The target is the bacterial enzyme UDP-N-acetylmuramoylalanyl-D-glutamate--2,6-diaminopimelate ligase.

Target sequence: MKIQDLQNGDLIFVSSQSDIAEAIQRSTGWYNHVAIFFAGWIYHATSKRGVIKEPIDQFLQVDECYAVYACSDIDVKAVWKRAEQHLYKPYNNSFYPDTIGFYCSEYIAEILPIFETIPMQFGDEKEKIAPFWQQYYKELGLAVPLHQPGTNPSQLAQSEKLVYKGRLDD

Starting minibinder sequence: MTEEEKLALIEELEARLEQVVINGSPDFQKELKEFIKEAKAAGYSSSEIQAYASDAYGDGQQARKQ

Structure prediction before any mutation:
């Protein structure tokens, strides 16, 4: 599908090839990031800039894939208003529940409250906490929040209220 | 490999990965690793593999929801 086919309230799920993307994909699923589209703007929580909006042409990168899902029964105006209300809040880099700020799927779940939390995973059956996450939390001075309630992009994409629209071709 | 053989291979790999997604299998990460490995061995680029995996995952998610 093309950028011009995007509708207000469409969710854009990202798959990329970074070390953190691979760690997320290893522990959660194919997608490592999620954002929402309104009128040419992308609203999302970013690790370096917190909750921002940016033009879609600044959001799109040549080395990433973008899968588009539409939410059925969305109140677009209400969701857009909540997306604006949370702008410039910090990123939740600990992924702990009840922390100030948002990680990417946490922001989407806040503005579009149709998702349940799940016990967070940081590895696979062979390594329950992957080396990337061991180092990540060592640098933060925090325990890995294994099995604590949270969300992730691939888990959001599983919702029966989301309909897959296609991949952005460009 | 011929272009026809590469196309047949990637279609088979996509179908297998899509089915794992449809089933909600805990083996998704294992099957994804095998998908990437086989597609690279056949000469597909990282960007092509990423696009094919994305399509298989999205189609699988939709089919799972019926």

All structures and outcomes described here are computed predictions that have not been tested by experiment.

## Design 1: Tyr57Ser

Introducing Tyr57Ser into the binder should make binding much weaker. Tyr57, in binder helix 3, rests against the target's Trp30 and Tyr31, whereas the serine variant has no reliably predicted binding position. A small hydroxyl side chain probably cannot replace the broad ring that covers this aromatic patch. The starting sequence remains the working design.

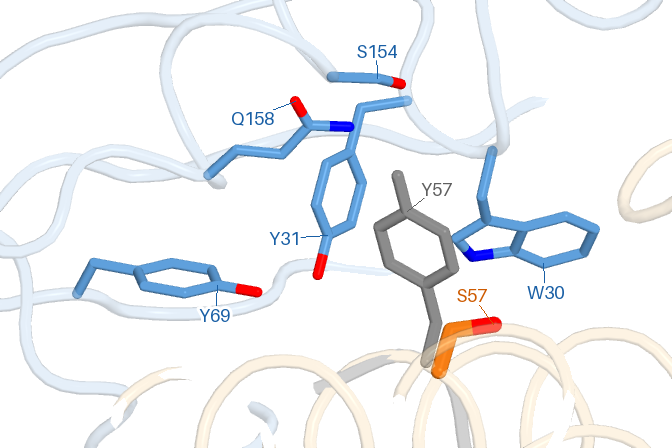
Tyr57Ser laid onto the earlier pose, with the old side chain gray, the new one orange and target residues, including Trp30 and Tyr31, blue. In every panel, a dashed line is a polar contact in that particular model; the text counts only contacts that most of the models share.

## Design 2: Phe28Tyr

For Phe28Tyr, predicted affinity goes down. Phe28, in binder helix 2, lies against target Gly29 and Trp30, but tyrosine only grazes them. Its added hydroxyl may be awkward to accommodate there. New packing between binder Asp55 and target Arg167 does not compensate, and phenylalanine stays.

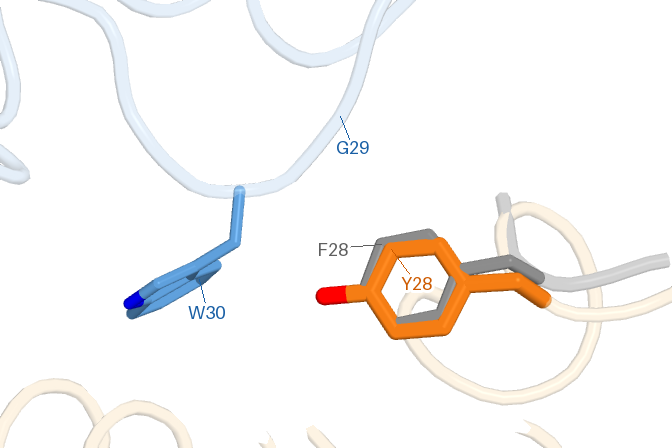
Phe28Tyr beside target Gly29 and Trp30.

## Design 3: Gln61Met + Gln62Asn + Arg64Thr

Relative to the working design, Gln61Met + Gln62Asn + Arg64Thr is likely neutral for binding. In binder helix 3, Met61 makes fuller contact with target Ala157 and Gln158. Asn62 keeps the hydrogen bond to the backbone of target Tyr164 but loses the neighbouring Val163, and Thr64 gives up a light contact with target Gln158. New contacts elsewhere with target Tyr164 and Arg167 may help balance the losses. The set is not adopted.

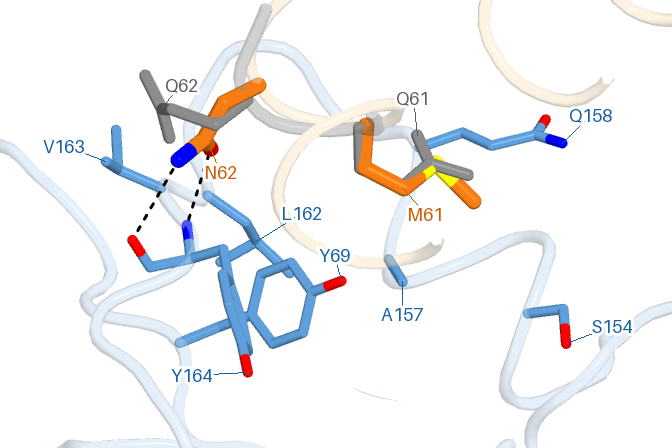
Gln61Met and Gln62Asn near target Ala157, Gln158, Val163 and Tyr164.

## Design 4: Gln50Val

With Gln50Val, the modelled complex seems about as tightly bound. Gln50, in binder helix 3, hydrogen-bonds to the backbone of target Ser15 and fits against target Gln17, Trp30 and Cys65. Valine loses the bond but preserves the packing, suggesting that the bond is dispensable if the fit is good. Glutamine is retained.

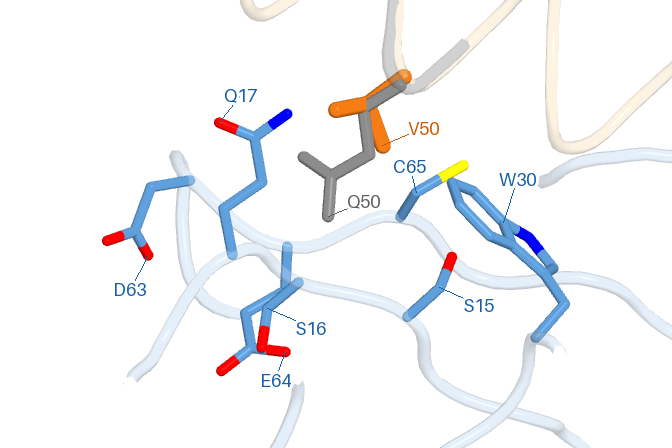
Gln50Val among target Ser15, Gln17, Trp30 and Cys65.

## Design 5: Ala53Ile

The expected effect of Ala53Ile on affinity is beneficial. Both side chains reach from binder helix 3 to target Trp30. Isoleucine offers more nonpolar surface than alanine's methyl group and probably covers the indole ring more fully. The substitution joins the working design.

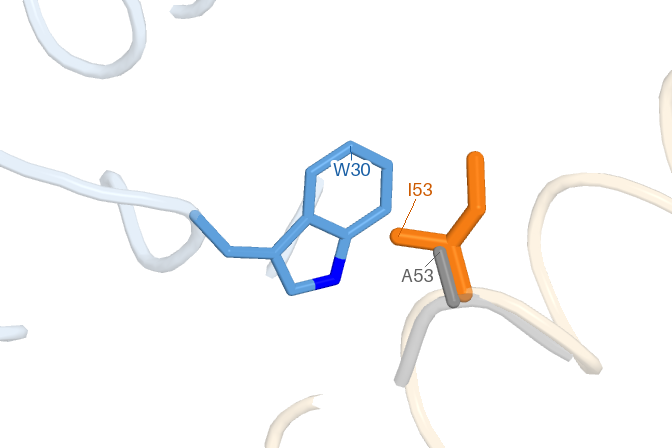
Ala53Ile beside target Trp30.

## Design 6: Gln50Met

Adding Gln50Met should weaken binding greatly. In the working design, Gln50 hydrogen-bonds to target Gln17 as well as the Ser15 backbone. With methionine, the binder cannot be placed confidently, and the substitution is dropped. Since valine is tolerated in Design 4, lost polarity is an incomplete explanation, and the longer, flexible chain may fit poorly.

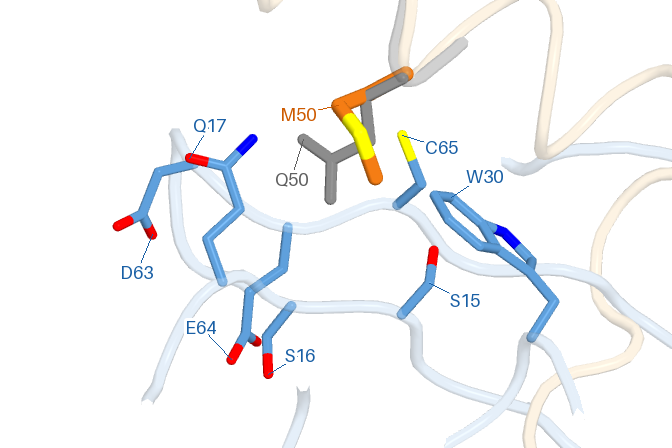
Gln50Met laid onto the earlier pose near target Ser15, Gln17 and Cys65.

## Design 7: Gln50Arg + Lys65Tyr

Predicted affinity falls sharply for Gln50Arg + Lys65Tyr. Binder Arg50 keeps the bond to target Ser15 but loses the bond to Gln17 and the packing against Cys65. Near the end of binder helix 3, Lys65 donates hydrogen bonds to the target backbone at Ala157, Ser159 and Leu162, while tyrosine bonds only to that of Gln158. Either substitution could be responsible, and neither is kept.

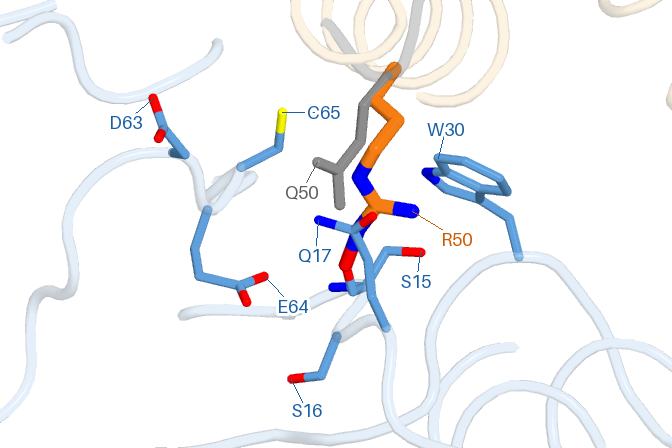
Gln50Arg among target Ser15, Gln17, Trp30 and Cys65.

## Design 8: Ile53Tyr + Asp55Arg

Compared with the working design, Ile53Tyr + Asp55Arg is likely very detrimental to binding. Binder Ile53 contacts target Trp30, and Asp55, on the same helix, forms a salt bridge with target Arg167. No dependable arrangement emerges for the variant. Tyrosine may crowd the tryptophan, and arginine may replace attraction with repulsion. Both are discarded.

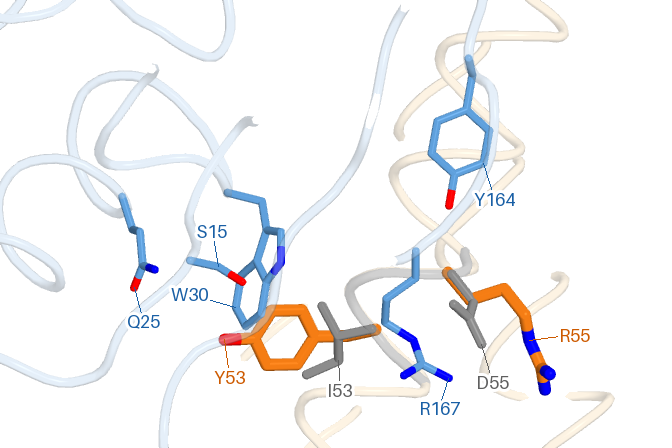
Ile53Tyr + Asp55Arg laid onto the earlier pose near target Trp30 and Arg167.

## Design 9: Gln29Glu + Gly58Gln

With Gln29Glu + Gly58Gln, the complex is predicted to be far more loosely bound. Gln29, in binder helix 2, bonds to the target backbone at Gln25 and Arg26, while Gly58, in helix 3, skims target Tyr31, Tyr69 and Tyr164. The variant's position is uncertain. Glutamate lacks the amide hydrogen-bond donor, and glutamine may not fit in glycine's space, but these possible causes are not separated. The pair is rejected.

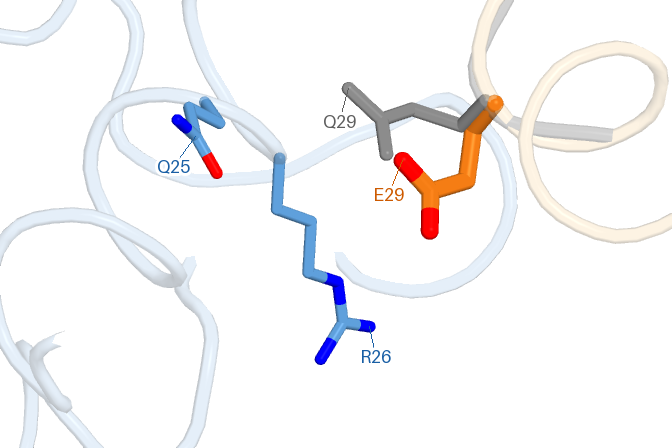
Gln29Glu laid onto the earlier pose beside target Gln25 and Arg26.

## Design 10: Ala51Met + Ile53Met + Arg64Gly

The computed effect of Ala51Met + Ile53Met + Arg64Gly on affinity is detrimental. Along binder helix 3, Met51 gains packing against target Arg167, Met53 still meets target Trp30, and Gly64 loses a faint contact with target Gln158. Binder Gln50 also loses its bond to target Gln17. No single substitution can be blamed, and the working design is unchanged.

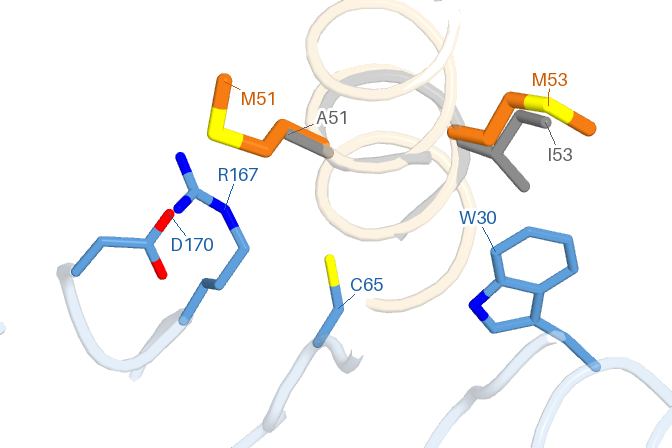
Ala51Met and Ile53Met near target Trp30, Cys65 and Arg167.

## Design 11: Arg64Gly

Introducing Arg64Gly alone should make binding much weaker. Binder Arg64 only brushes target Gln158, so its contacts do not explain why the variant lacks a convincing bound position. Glycine may destabilize the helix next to binder Lys65, although why Design 10 suffers less is unclear. Arginine stays.

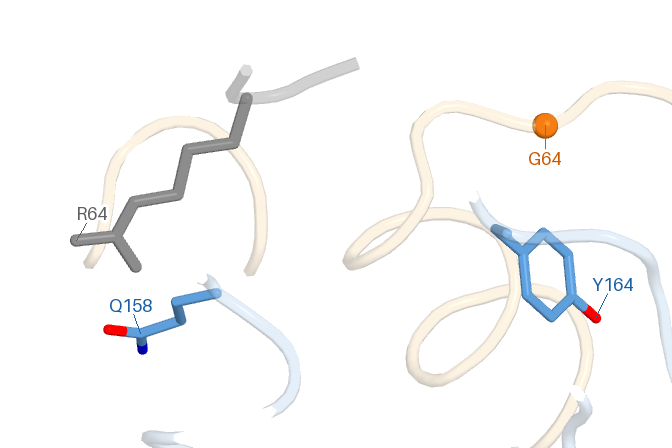
Arg64Gly laid onto the earlier pose near target Gln158 and Tyr164.

## Design 12: Lys65Thr

For Lys65Thr, computed affinity drops steeply. Binder Lys65 reaches the target backbone at Ala157, Ser159 and Leu162, but the threonine variant cannot be positioned reliably. A short, uncharged side chain probably cannot replace a long one that holds an ammonium group among backbone carbonyls. Lysine is retained.

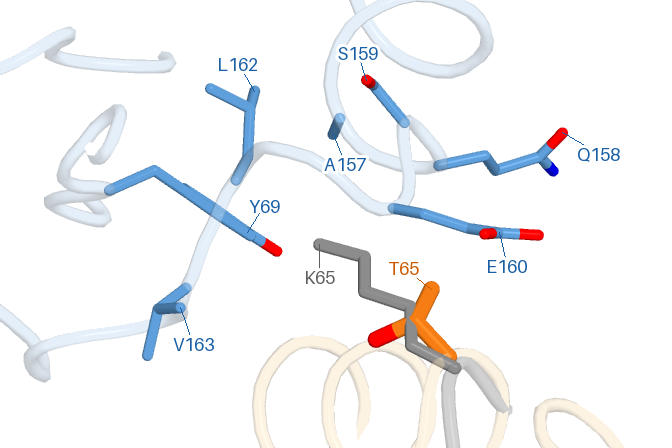
Lys65Thr near target Ala157, Ser159 and Leu162.

## Design 13: Ala51Tyr

Ala51Tyr is likely to harm binding severely relative to the working design. Binder Ala51 makes only glancing contact with target Cys65 and Arg167, whereas tyrosine presses against both. The added contact does not explain the decline, though the bulky ring may strain the surrounding fit. Alanine stays.

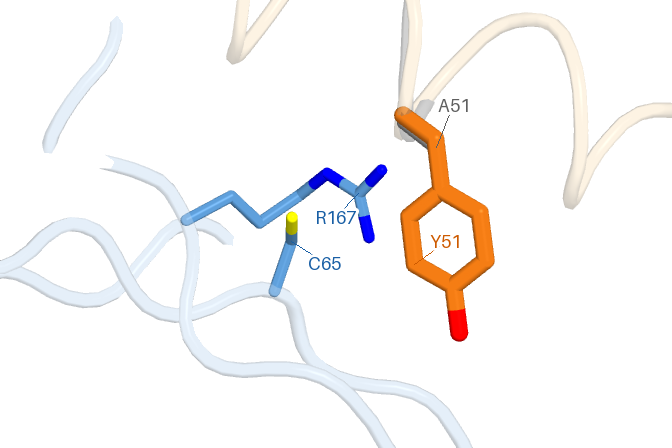
Ala51Tyr beside target Cys65 and Arg167.

## Design 14: Pro26Lys + Ser47Arg

With Pro26Lys + Ser47Arg, the modelled complex seems much more tightly bound. Neither original residue contacts the target consistently. Now Lys26, in a binder loop, forms a salt bridge with target Glu125. Arg47, in binder helix 3, forms another with target Asp170 and bonds to the backbone of target Glu64. Binder Gln50 exchanges its bond to target Gln17 for one to the Asp63 backbone, and binder Ser54 settles against target Cys65.

Long, positive side chains appear to extend the interface to acidic target residues, though their separate contributions are unknown. Both enter the working design.

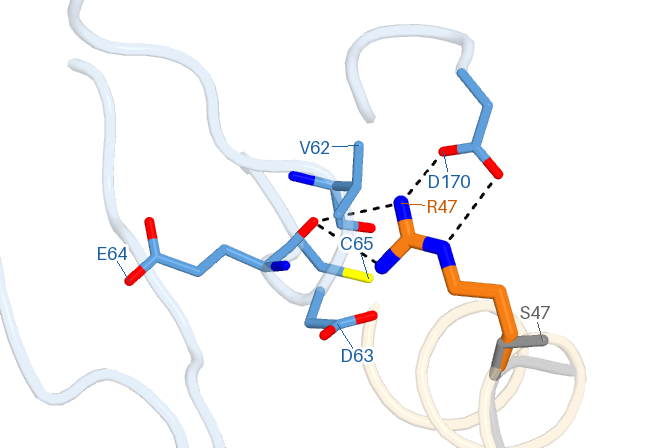
Ser47Arg near target Asp63, Glu64 and Asp170.

## Design 15: Ala51Gly + Arg64Lys + Lys65Arg

The expected effect of Ala51Gly + Arg64Lys + Lys65Arg on affinity is strongly detrimental. Binder positions 51 and 64 keep their marginal contacts. Arg65 still bonds to the target backbone at Leu162, but no longer at Ala157 or Ser159, and packing elsewhere against target Cys65 and Tyr164 is lost. Arginine's flat tip may suit the site poorly, and glycine may loosen the helix. None is kept.

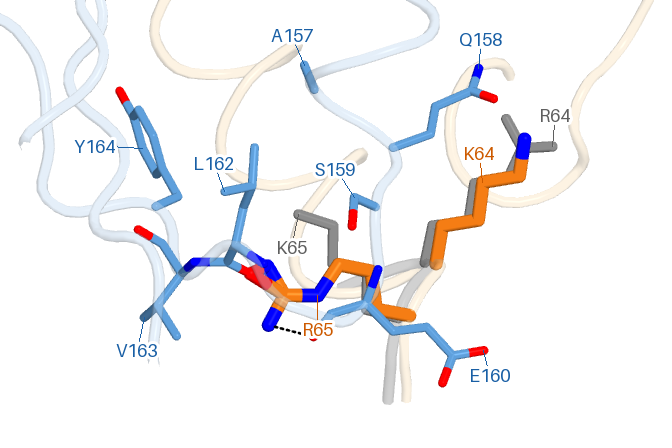
Arg64Lys and Lys65Arg near target Ala157, Gln158, Ser159 and Leu162.

## Design 16: Gln61Asn

Adding Gln61Asn should make binding far weaker. Binder Gln61 lightly touches target Tyr69, Ser154, Ala157 and Gln158, yet shortening it leaves no confidently predicted complex. Such slight contacts offer little explanation. Reach may matter, since the longer methionine is tolerated within Design 3. Glutamine stays.

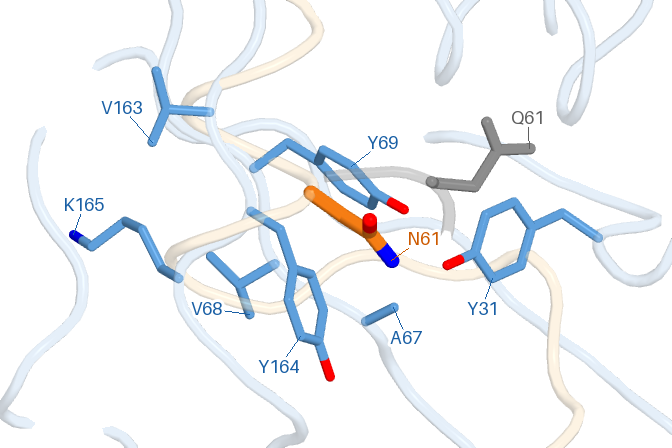
Gln61Asn laid onto the earlier pose, with target Tyr31, Tyr69 and Tyr164.

## Design 17: Leu9Val + Gln29Asn + Lys33Asp

Predicted affinity goes up for Leu9Val + Gln29Asn + Lys33Asp. In binder helix 2, Lys33 has no steady target partner, whereas Asp33 forms a salt bridge with target Arg26. Binder Asn29 hydrogen-bonds with that arginine in place of target Gln25. Elsewhere, binder Ser54 gains a bond to target Trp30, and binder Tyr57 meets target Gly29. Position 9, in binder helix 1, makes no lasting target contact before or after.

A better match to Arg26 is a plausible cause, but no substitution is tested alone. All three join the working design.

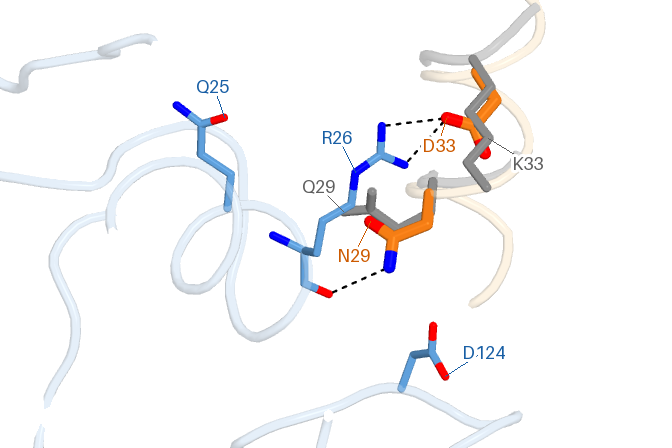
Gln29Asn and Lys33Asp near target Gln25, Arg26 and Asp124.

## Design 18: Gln50Asp

Relative to the working design, Gln50Asp is likely highly detrimental to binding. Binder Gln50 now bonds to the target backbone at Ser15 and Asp63, while the aspartate variant has no trustworthy placement. Aspartate is shorter, lacks an amide donor and may be repelled by target Asp63 and Glu64. It is not adopted.

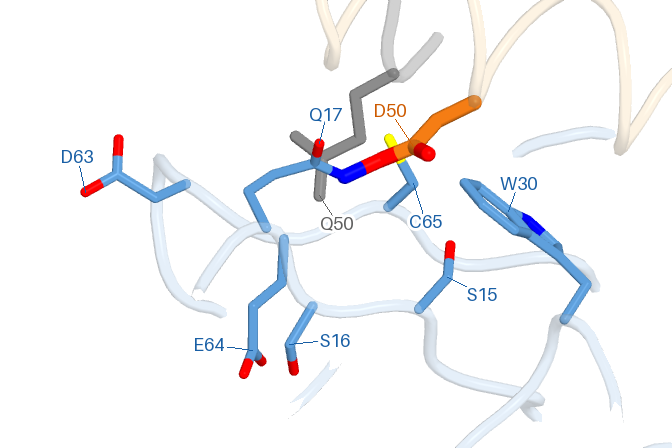
Gln50Asp among target Ser15, Gln17, Asp63 and Glu64.

## The final design and what the target favors

The best design overall is Design 17, which carries Leu9Val + Pro26Lys + Gln29Asn + Lys33Asp + Ser47Arg + Ala53Ile. It is predicted to bind far better than the starting sequence, with a confidently modelled interface.

Final sequence: MTEEEKLAVIEELEARLEQVVINGSKDFNKELDEFIKEAKAAGYSSREIQAYISDAYGDGQQARKQ

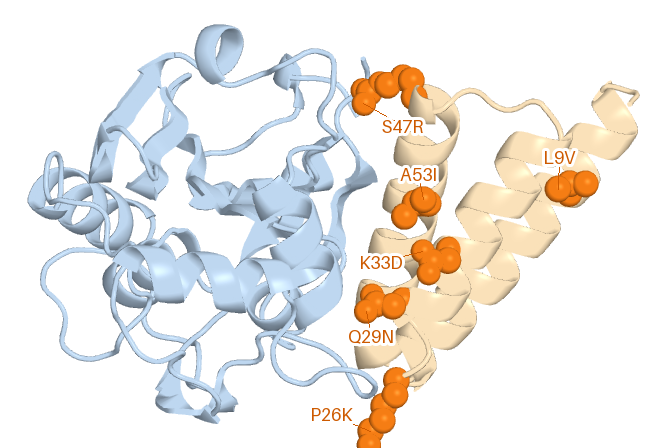
The final complex, with the target pale blue, the binder pale orange and side chains that differ from the start as orange spheres.

The predictions favor a binder that covers target Trp30 and its neighbours with nonpolar and aromatic surface, supplied by Leu32, Ile53 and Tyr57. Phenylalanine is preferred to tyrosine at binder position 28. Along helix 3, Gln50, Gln61, Gln62 and Lys65 hydrogen-bond to the target backbone. Lysine is favored at 65, and glutamine suits 50, where valine is the only tested replacement to hold level.

Around this core, the predictions favor complementary charges: binder Lys26 and Arg47 opposite target Glu125 and Asp170, and binder Asp33 and Asp55 opposite target Arg26 and Arg167, with binder Asn29 also engaging Arg26. Support for these pairings comes from combined substitutions.

The binder changes to avoid, on these predictions, are serine in place of the ring at 57, a bulky aromatic at 51, methionine or aspartate at 50, a shorter amide at 61, glycine at 64 and loss of the lysine at 65.